# Design review: a minibinder for HxsD

The target is the His-Xaa-Ser system protein HxsD from Gammaproteobacteria, or possibly one domain of it.

Target sequence: MTWPVTLKLDSAAYPLSVVQRAAYSLADTVTIQVGIEANQISLTAHPAESRLTLSPEQAHSLILEHLNDFALRDHIHRETAGLREVLARAALAGCGISQ

Starting binder sequence: SKLEEAQAELLEVYAADKEAQELLEKNLDGFLYFVDAFFDFVAEIAGRSEEEQAKDKKFAKKIKKEIREAFAAGELPVDAKKILLELVKHVMQ

Predicted starting complex, target first:
């Protein structure tokens, strides 16, 4: 594997917002360019200036790890909104609205 | 009581939400993430102080330990309802 590291992602599995959050989370490690192609999102990654000893294989693994973490968080966030709203109301009732 | 009313509402919403049940009761990483996301959300919405957030983090550690123990016991699905009721009680204190 050589630089730049490239990935093509199904936008249904990895919505653009998930990809952008993952790219932002890695900004100190890799510089990621995000492109949009029909139903695919493309990533092109180069080592950040401070991480020139980072291997392409390490970067690829890190990018996948962060993508999958943010995809899981996004999925849980969307699917637990009802629970989160009930719990928020309970918290506000316990300590008052303006706190 | 207000606590009982909030807990009853939570259980009603949870019982109707099969996707949330799946994500919490059968997915250790999902349930652990939900606890962290919940306390981040509560701190923002209720304007929790640094002292309150420290108590939240200590409680979250306890709850996440309980979640890990439930999954390690191998009894699937885990009893997410009990843990969710503990969350309501904590945030209303």
């Amino acid at each position: 594997m050589t630089w730049p590291v490239t990935l093509k992602l199904d936008s249904a599995a990895y919505p653009l917002s998930v990809v952008q959050r993952a790219a932002y989370s890695l900004a100190d490690t890799v510089t990621i360019q995000v492109g949009i192609e029909a139903n695919q999102i493309s990533l092109t990654a180069h080592p950040a200036e401070s991480r020139l000893t980072l291997s392409p294989e390490q970067a690829h693994s890190l990018i996948l790890e962060h993508l999958n973490d943010f995809a899981l968080r996004d999925h849980i966030h969307r699917e637990t909104a009802g629970l989160r709203e009930v719990l928020a109301r309970a918290a506000l009732a316990g300590c008052g609205i303006s706190q | 009581s207000k606590l009982e009313e909030a807990q009853a509402e939570l259980l009603e919403v949870y019982a109707a939400d099969k996707e949330a049940q799946e994500l919490l009761e059968k997915n250790l990483d999902g349930f652990l993430y939900f606890v962290d996301a919940f306390f981040d959300f509560v701190a923002e919405i209720a304007g929790r102080s640094e002292e309150e957030q420290a108590k939240d983090k200590k409680f979250a550690k306890k709850i996440k330990k309980e979640i890990r123990e439930a999954f390690a016991a191998g009894e699937l699905p885990v009893d997410a309802k009990k843990i969710l009721l503990e969350l309501v009680k904590h945030v209303m204190q």

Every structure here is predicted, and every binding outcome is inferred from those structures, with nothing measured.

## Helix 2 and the edges of helix 3

The first variant changes the binder by L24R, and predicted affinity is far lower than for the starting design, which remains the baseline. L24, on helix 2, only grazes target L83, yet with arginine there the binder cannot be placed reliably. A long, charged side chain probably fits poorly beside this hydrophobic spot, or disturbs the binder's own packing.

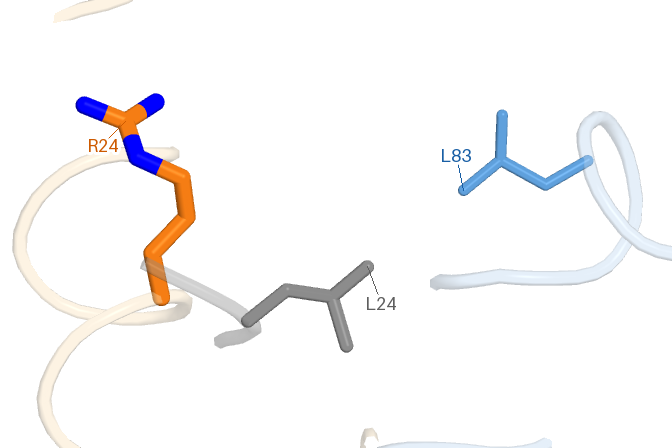
L24R near target L83, with the variant laid onto the earlier pose, the old side chain in gray, the new in orange and the target in blue. Throughout, dashed lines are the polar contacts of just the one model drawn; the description keeps to bonds found in a majority of the models.

Combining L23R with F41A lowers predicted affinity. In the baseline, L23 on helix 2 rests against target H75, I76 and E79, while F41 on helix 3 covers target R84 and A88. The variant's binding arrangement is uncertain. Both changes remove hydrophobic packing surface, and either could be responsible.

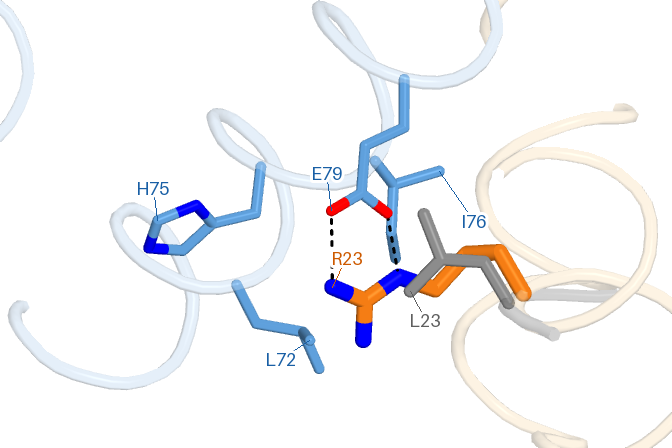
L23R with target L72, H75, I76 and E79.

G47Y leaves predicted affinity about the same. Neither glycine nor tyrosine keeps a contact with the target from this loop after helix 3, so the added ring appears to find no partner. The baseline keeps G47.

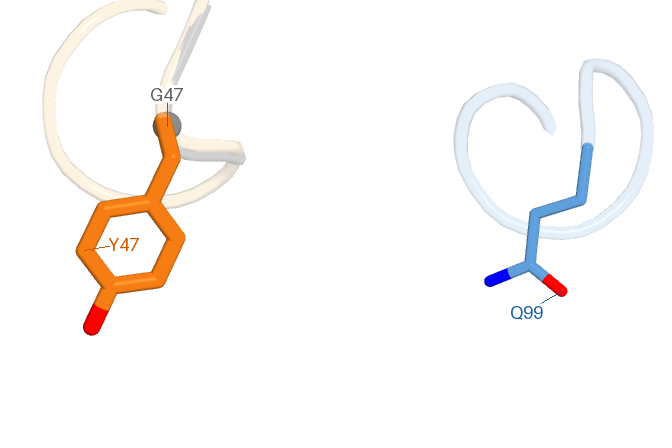
G47Y with target Q99.

With N27Y and Y33N together, predicted affinity is lower. The binder's loop residue N27 brushes target L72, and Y33 on helix 3 lies against target R73 and I76. The variant gives no dependable model of the complex. Losing the ring at 33 may cost packing and adding one at 27 may cause crowding, but the pair does not separate these effects.

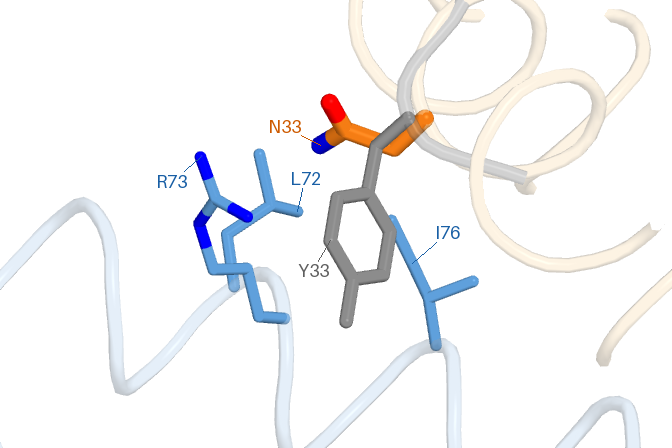
Y33N laid onto the earlier pose, with target L72, R73 and I76.

## The loop after helix 1 and the periphery

D17N gives higher predicted affinity and becomes the baseline. In the loop after helix 1, aspartate makes only a glancing contact with target E79, whereas asparagine hydrogen-bonds to that residue's backbone. Binder E19 also gains packing against target H75 and loses its like-charge approach to E79. The amide probably suits this acidic neighbourhood because it removes a negative charge and supplies a hydrogen-bond donor at nearly the same size.

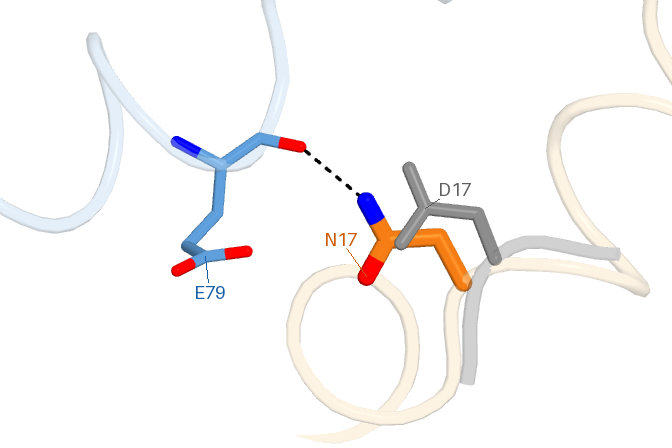
D17N beside target E79.

Predicted affinity hardly moves with K2L. Lysine at the beginning of helix 1 leans on target I97, and leucine keeps no lasting contact. That peripheral interaction seems to contribute little, and the change is not retained.

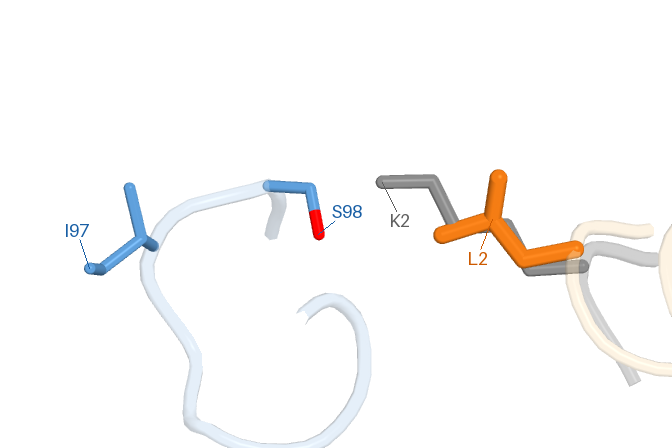
K2L with target I97 and S98.

The A70G variant has much the same predicted affinity as the baseline. This helix 4 position does not engage the target with either residue. Glycine generally makes a helix less stable, but no cost is apparent here, and A70 stays.

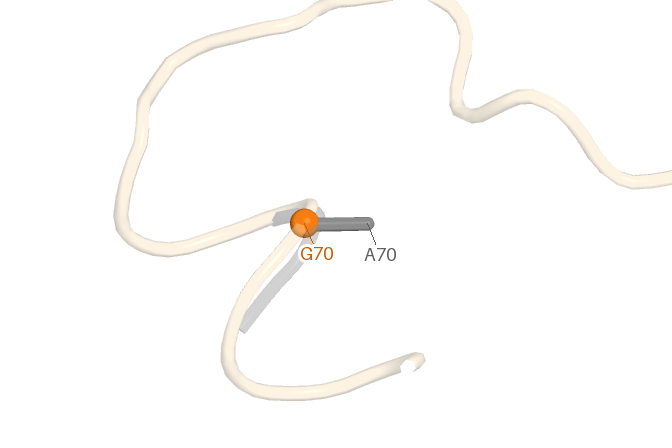
A70G, with no target residue close enough to draw.

## The central face of helices 1, 2, 3 and 5

Pairing F41V with M92Y makes predicted affinity far lower. F41 normally lies over target R84 and A88, and M92 on helix 5 meets target A90; the variant has no convincing placement. Valine shortens the reach of position 41 and is less suited to a helix, while tyrosine replaces a flexible chain with a broad, rigid ring. Either or both could spoil the fit.

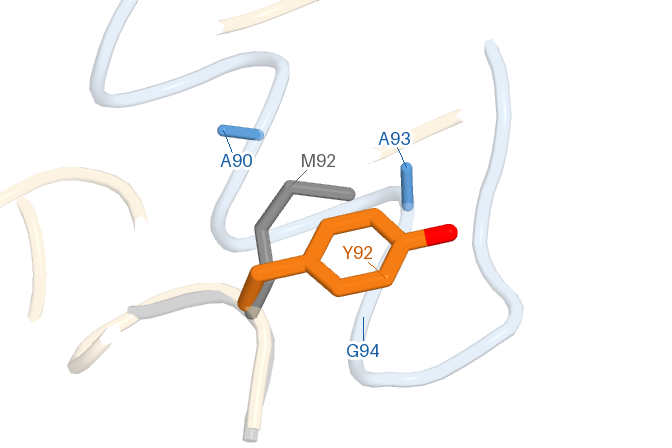
M92Y with target A90, A93 and G94.

For Y33F, predicted affinity is essentially unchanged. Phenylalanine preserves the packing against target R73 and I76, and binder V42 picks up target A88. The tyrosine hydroxyl therefore looks dispensable in this baseline, although Y33 is the residue carried forward.

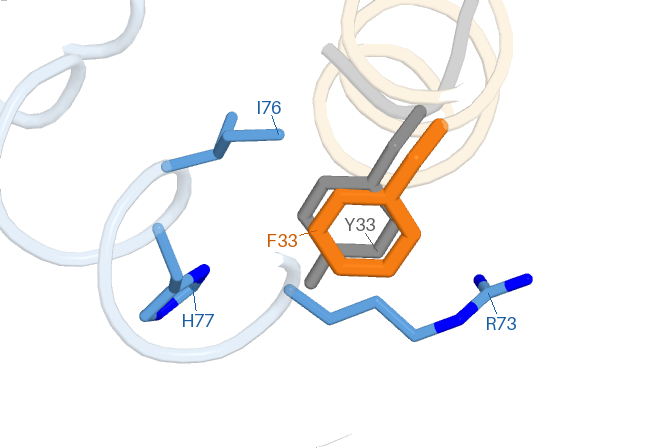
Y33F with target R73, I76 and H77.

V13F results in lower predicted affinity. Both side chains reach target G82, L83 and V86 from helix 1. Elsewhere, binder Y33 gains packing and a hydrogen bond with target H77, and binder F34 gains target L87. These contacts do not explain the decline, though the larger ring may strain a site that valine already fills.

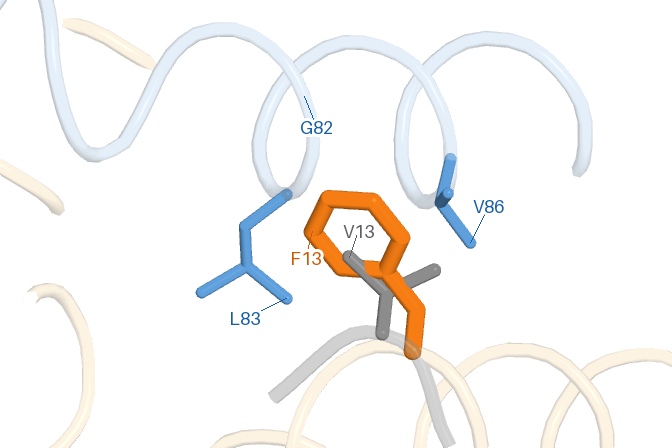
V13F against target G82, L83 and V86.

Predicted affinity is much lower when L23Y accompanies F41W. The original residues sit against separate target patches, L23 at H75, I76 and E79, and F41 at R84 and A88. With both enlarged, the binder's position becomes uncertain. Crowding is a plausible cause, but it cannot be assigned to one site.

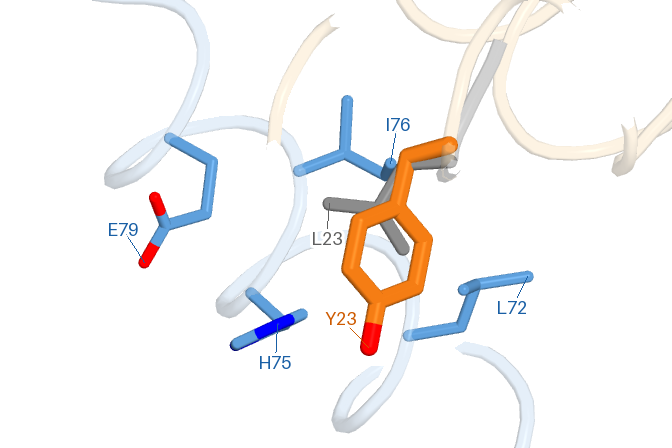
L23Y with target L72, H75, I76 and E79.

A variant carrying F34Q and V88I also has far lower predicted affinity. In the baseline, F34 on helix 3 covers target T80 and L83, and V88 on helix 5 meets target L87. No reliable complex emerges for the variant. Putting a polar amide into this largely hydrophobic patch is the more drastic chemical change, though isoleucine's extra bulk may matter too.

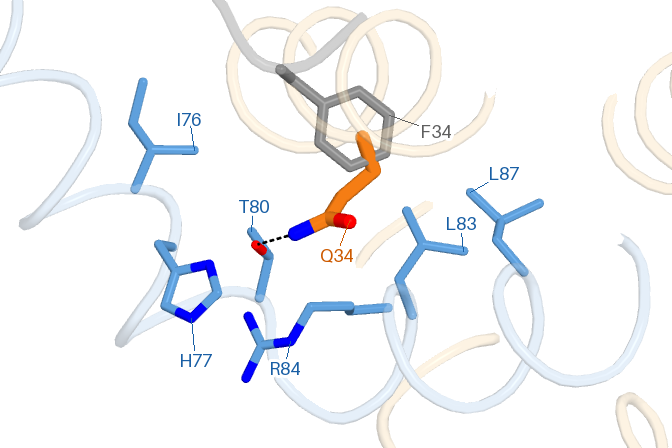
F34Q with target I76, H77, T80, L83, R84 and L87.

## Helix 3 and the surrounding rim

F38A raises predicted affinity and joins D17N in the baseline. Phenylalanine on helix 3 presses against target L87, while alanine only skims target R84 and L87. Its neighbours gain contacts: binder Y33 packs against and hydrogen-bonds to target H77, and binder F41 reaches target E85. Removing the ring may let the helix settle better along the target, outweighing the local packing lost.

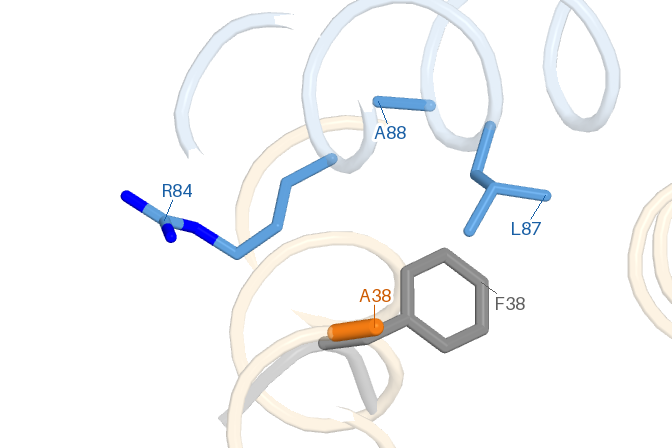
F38A with target R84, L87 and A88.

Against this new baseline, F41H makes little difference to predicted affinity and is not kept. Histidine retains packing with target R84 and E85, gives up A88 and adds a hydrogen bond to E85. Binder F34 and A38 also gain packing with target R84, as does binder V13 with target V86. Position 41 thus tolerates a smaller, polar ring, perhaps because the new interactions offset the lost one.

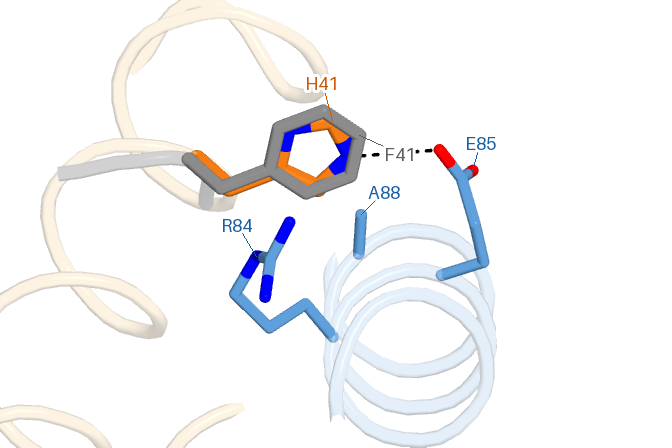
F41H with target R84, E85 and A88.

With A6S, predicted affinity stays level. Alanine and serine alike lie at the fringe of target V86 and A90, so a hydroxyl at this helix 1 position appears to add nothing useful. The baseline retains alanine.

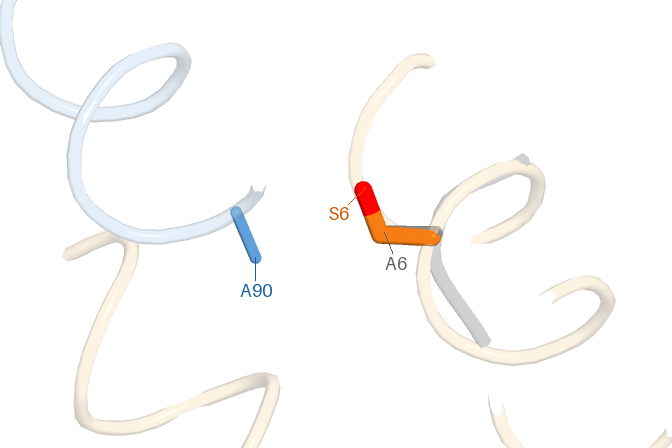
A6S near target A90.

D29Q and A37D together bring higher predicted affinity, and both are carried forward. On helix 3, Q29 reaches target L72, where D29 had no persistent contact. A37 only grazed target H77 and R84, but D37 packs against and hydrogen-bonds to H77 and forms a salt bridge with R84.

Nearby, binder N27 settles against target L72, and binder Y33 trades its packing with target I76 and hydrogen bond to H77 for both kinds of contact with target D69. The bond from binder N17 to target E79 drops out in this comparison. Charge pairing at 37 is an attractive explanation for the gain, but neither change is tested alone.

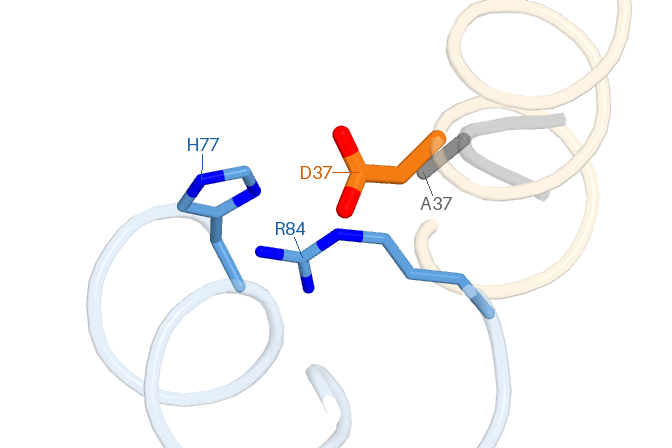
A37D with target H77 and R84.

Predicted affinity is about the same for L24I plus A46E, so neither is adopted. Position 24 stays in light contact, shifting from target I76 and L83 to T80 and L83. At the end of helix 3, glutamate touches target L92 less than alanine does. Binder L10 loses packing with target L87, and binder N27 with target L72, at no evident net cost. Unlike arginine, isoleucine preserves the hydrophobic character of position 24, which may explain its tolerance.

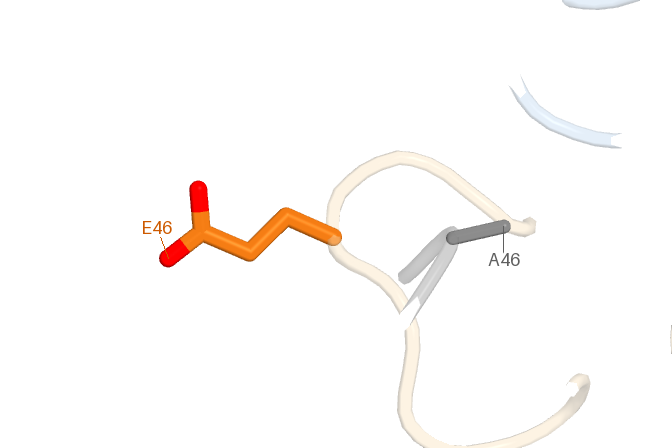
A46E, with the old binder laid onto the new pose and no target residue close enough to draw.

A38W lowers predicted affinity, and alanine stays. Tryptophan replaces alanine's faint contacts with packing against target R84, L87 and A88 and a hydrogen bond to the R84 backbone. Binder V13 and F34 gain contacts too. However, binder E9 loses its salt bridge to target R89, binder L10 loses target L83 and V86, and binder E19 comes near the like-charged target E79. As with phenylalanine, bulk at 38 seems to buy local contact at the expense of the wider fit.

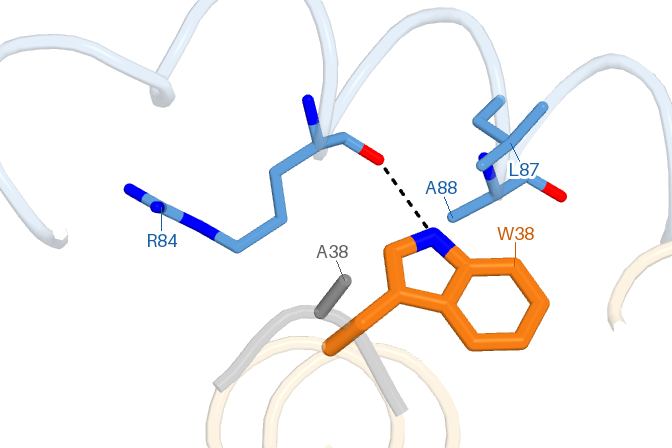
A38W with target R84, L87 and A88.

For N27F, predicted affinity is far lower, leaving the baseline as it is. The loop asparagine rests against target L72, and with phenylalanine the complex cannot be modelled with confidence. Although a ring might seem a good partner for leucine, it may crowd this edge or distort the loop. The earlier loss with N27Y and Y33N is consistent with that reading.

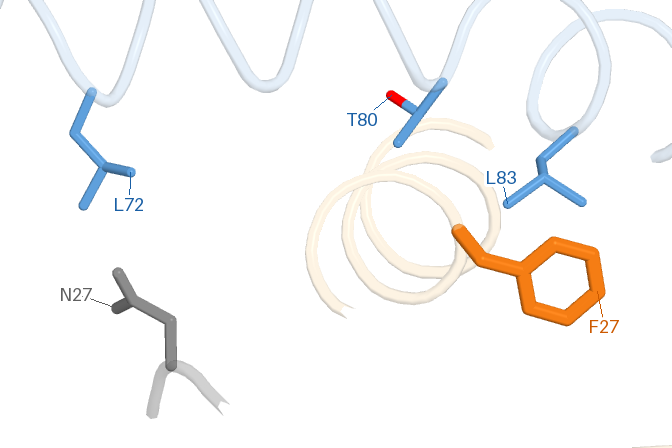
N27F laid onto the earlier pose, with target L72, T80 and L83.

## The interface as a whole

The best design carries D17N, D29Q, A37D and F38A. Its predicted affinity is far higher than that of the starting design, and its interface is modelled with confidence.

Final binder sequence: SKLEEAQAELLEVYAANKEAQELLEKNLQGFLYFVDDAFDFVAEIAGRSEEEQAKDKKFAKKIKKEIREAFAAGELPVDAKKILLELVKHVMQ

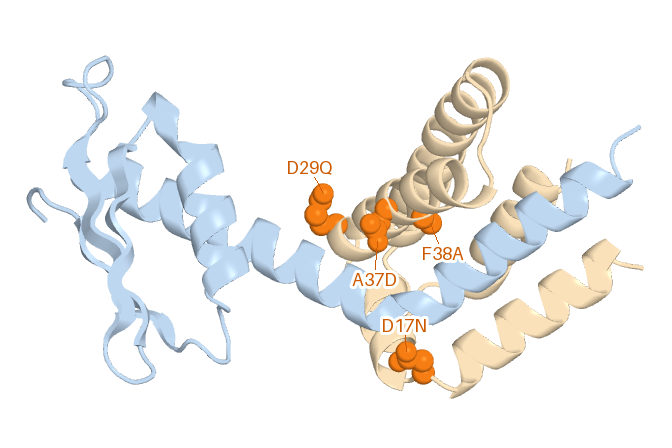
The whole final complex, with the target in pale blue, the binder in pale orange and side chains that differ from the start as orange spheres.

The predictions favor a hydrophobic binder face along the target's helical surface. Binder L10, V13, Y14 and F34 gather around target L83, while binder L23 covers target H75, I76 and E79. Binder V42, L87, V88 and V91 surround target L87, and binder M92 meets target A90. At binder position 41, phenylalanine and histidine serve about equally over target R84 and E85. Support for L23, F34, V88 and M92 comes from contacts and paired changes only, so their individual requirements remain uncertain.

Around that face, the predictions favor matched polar groups. A neutral amide suits binder position 17, and its hydrogen bond to the backbone of target E79 is present in the final model. Aspartate at 37, facing target H77 and R84, is favored in combination with glutamine at 29 beside target L72. Binder E9 supplies a further salt bridge to target R89.

The predictions also favor modest size: alanine at binder position 38, valine at 13, asparagine at 27 and an aliphatic residue at 24. They argue against large aromatic rings at 13, 27 and 38, arginine at 24 and a return to aspartate at 17.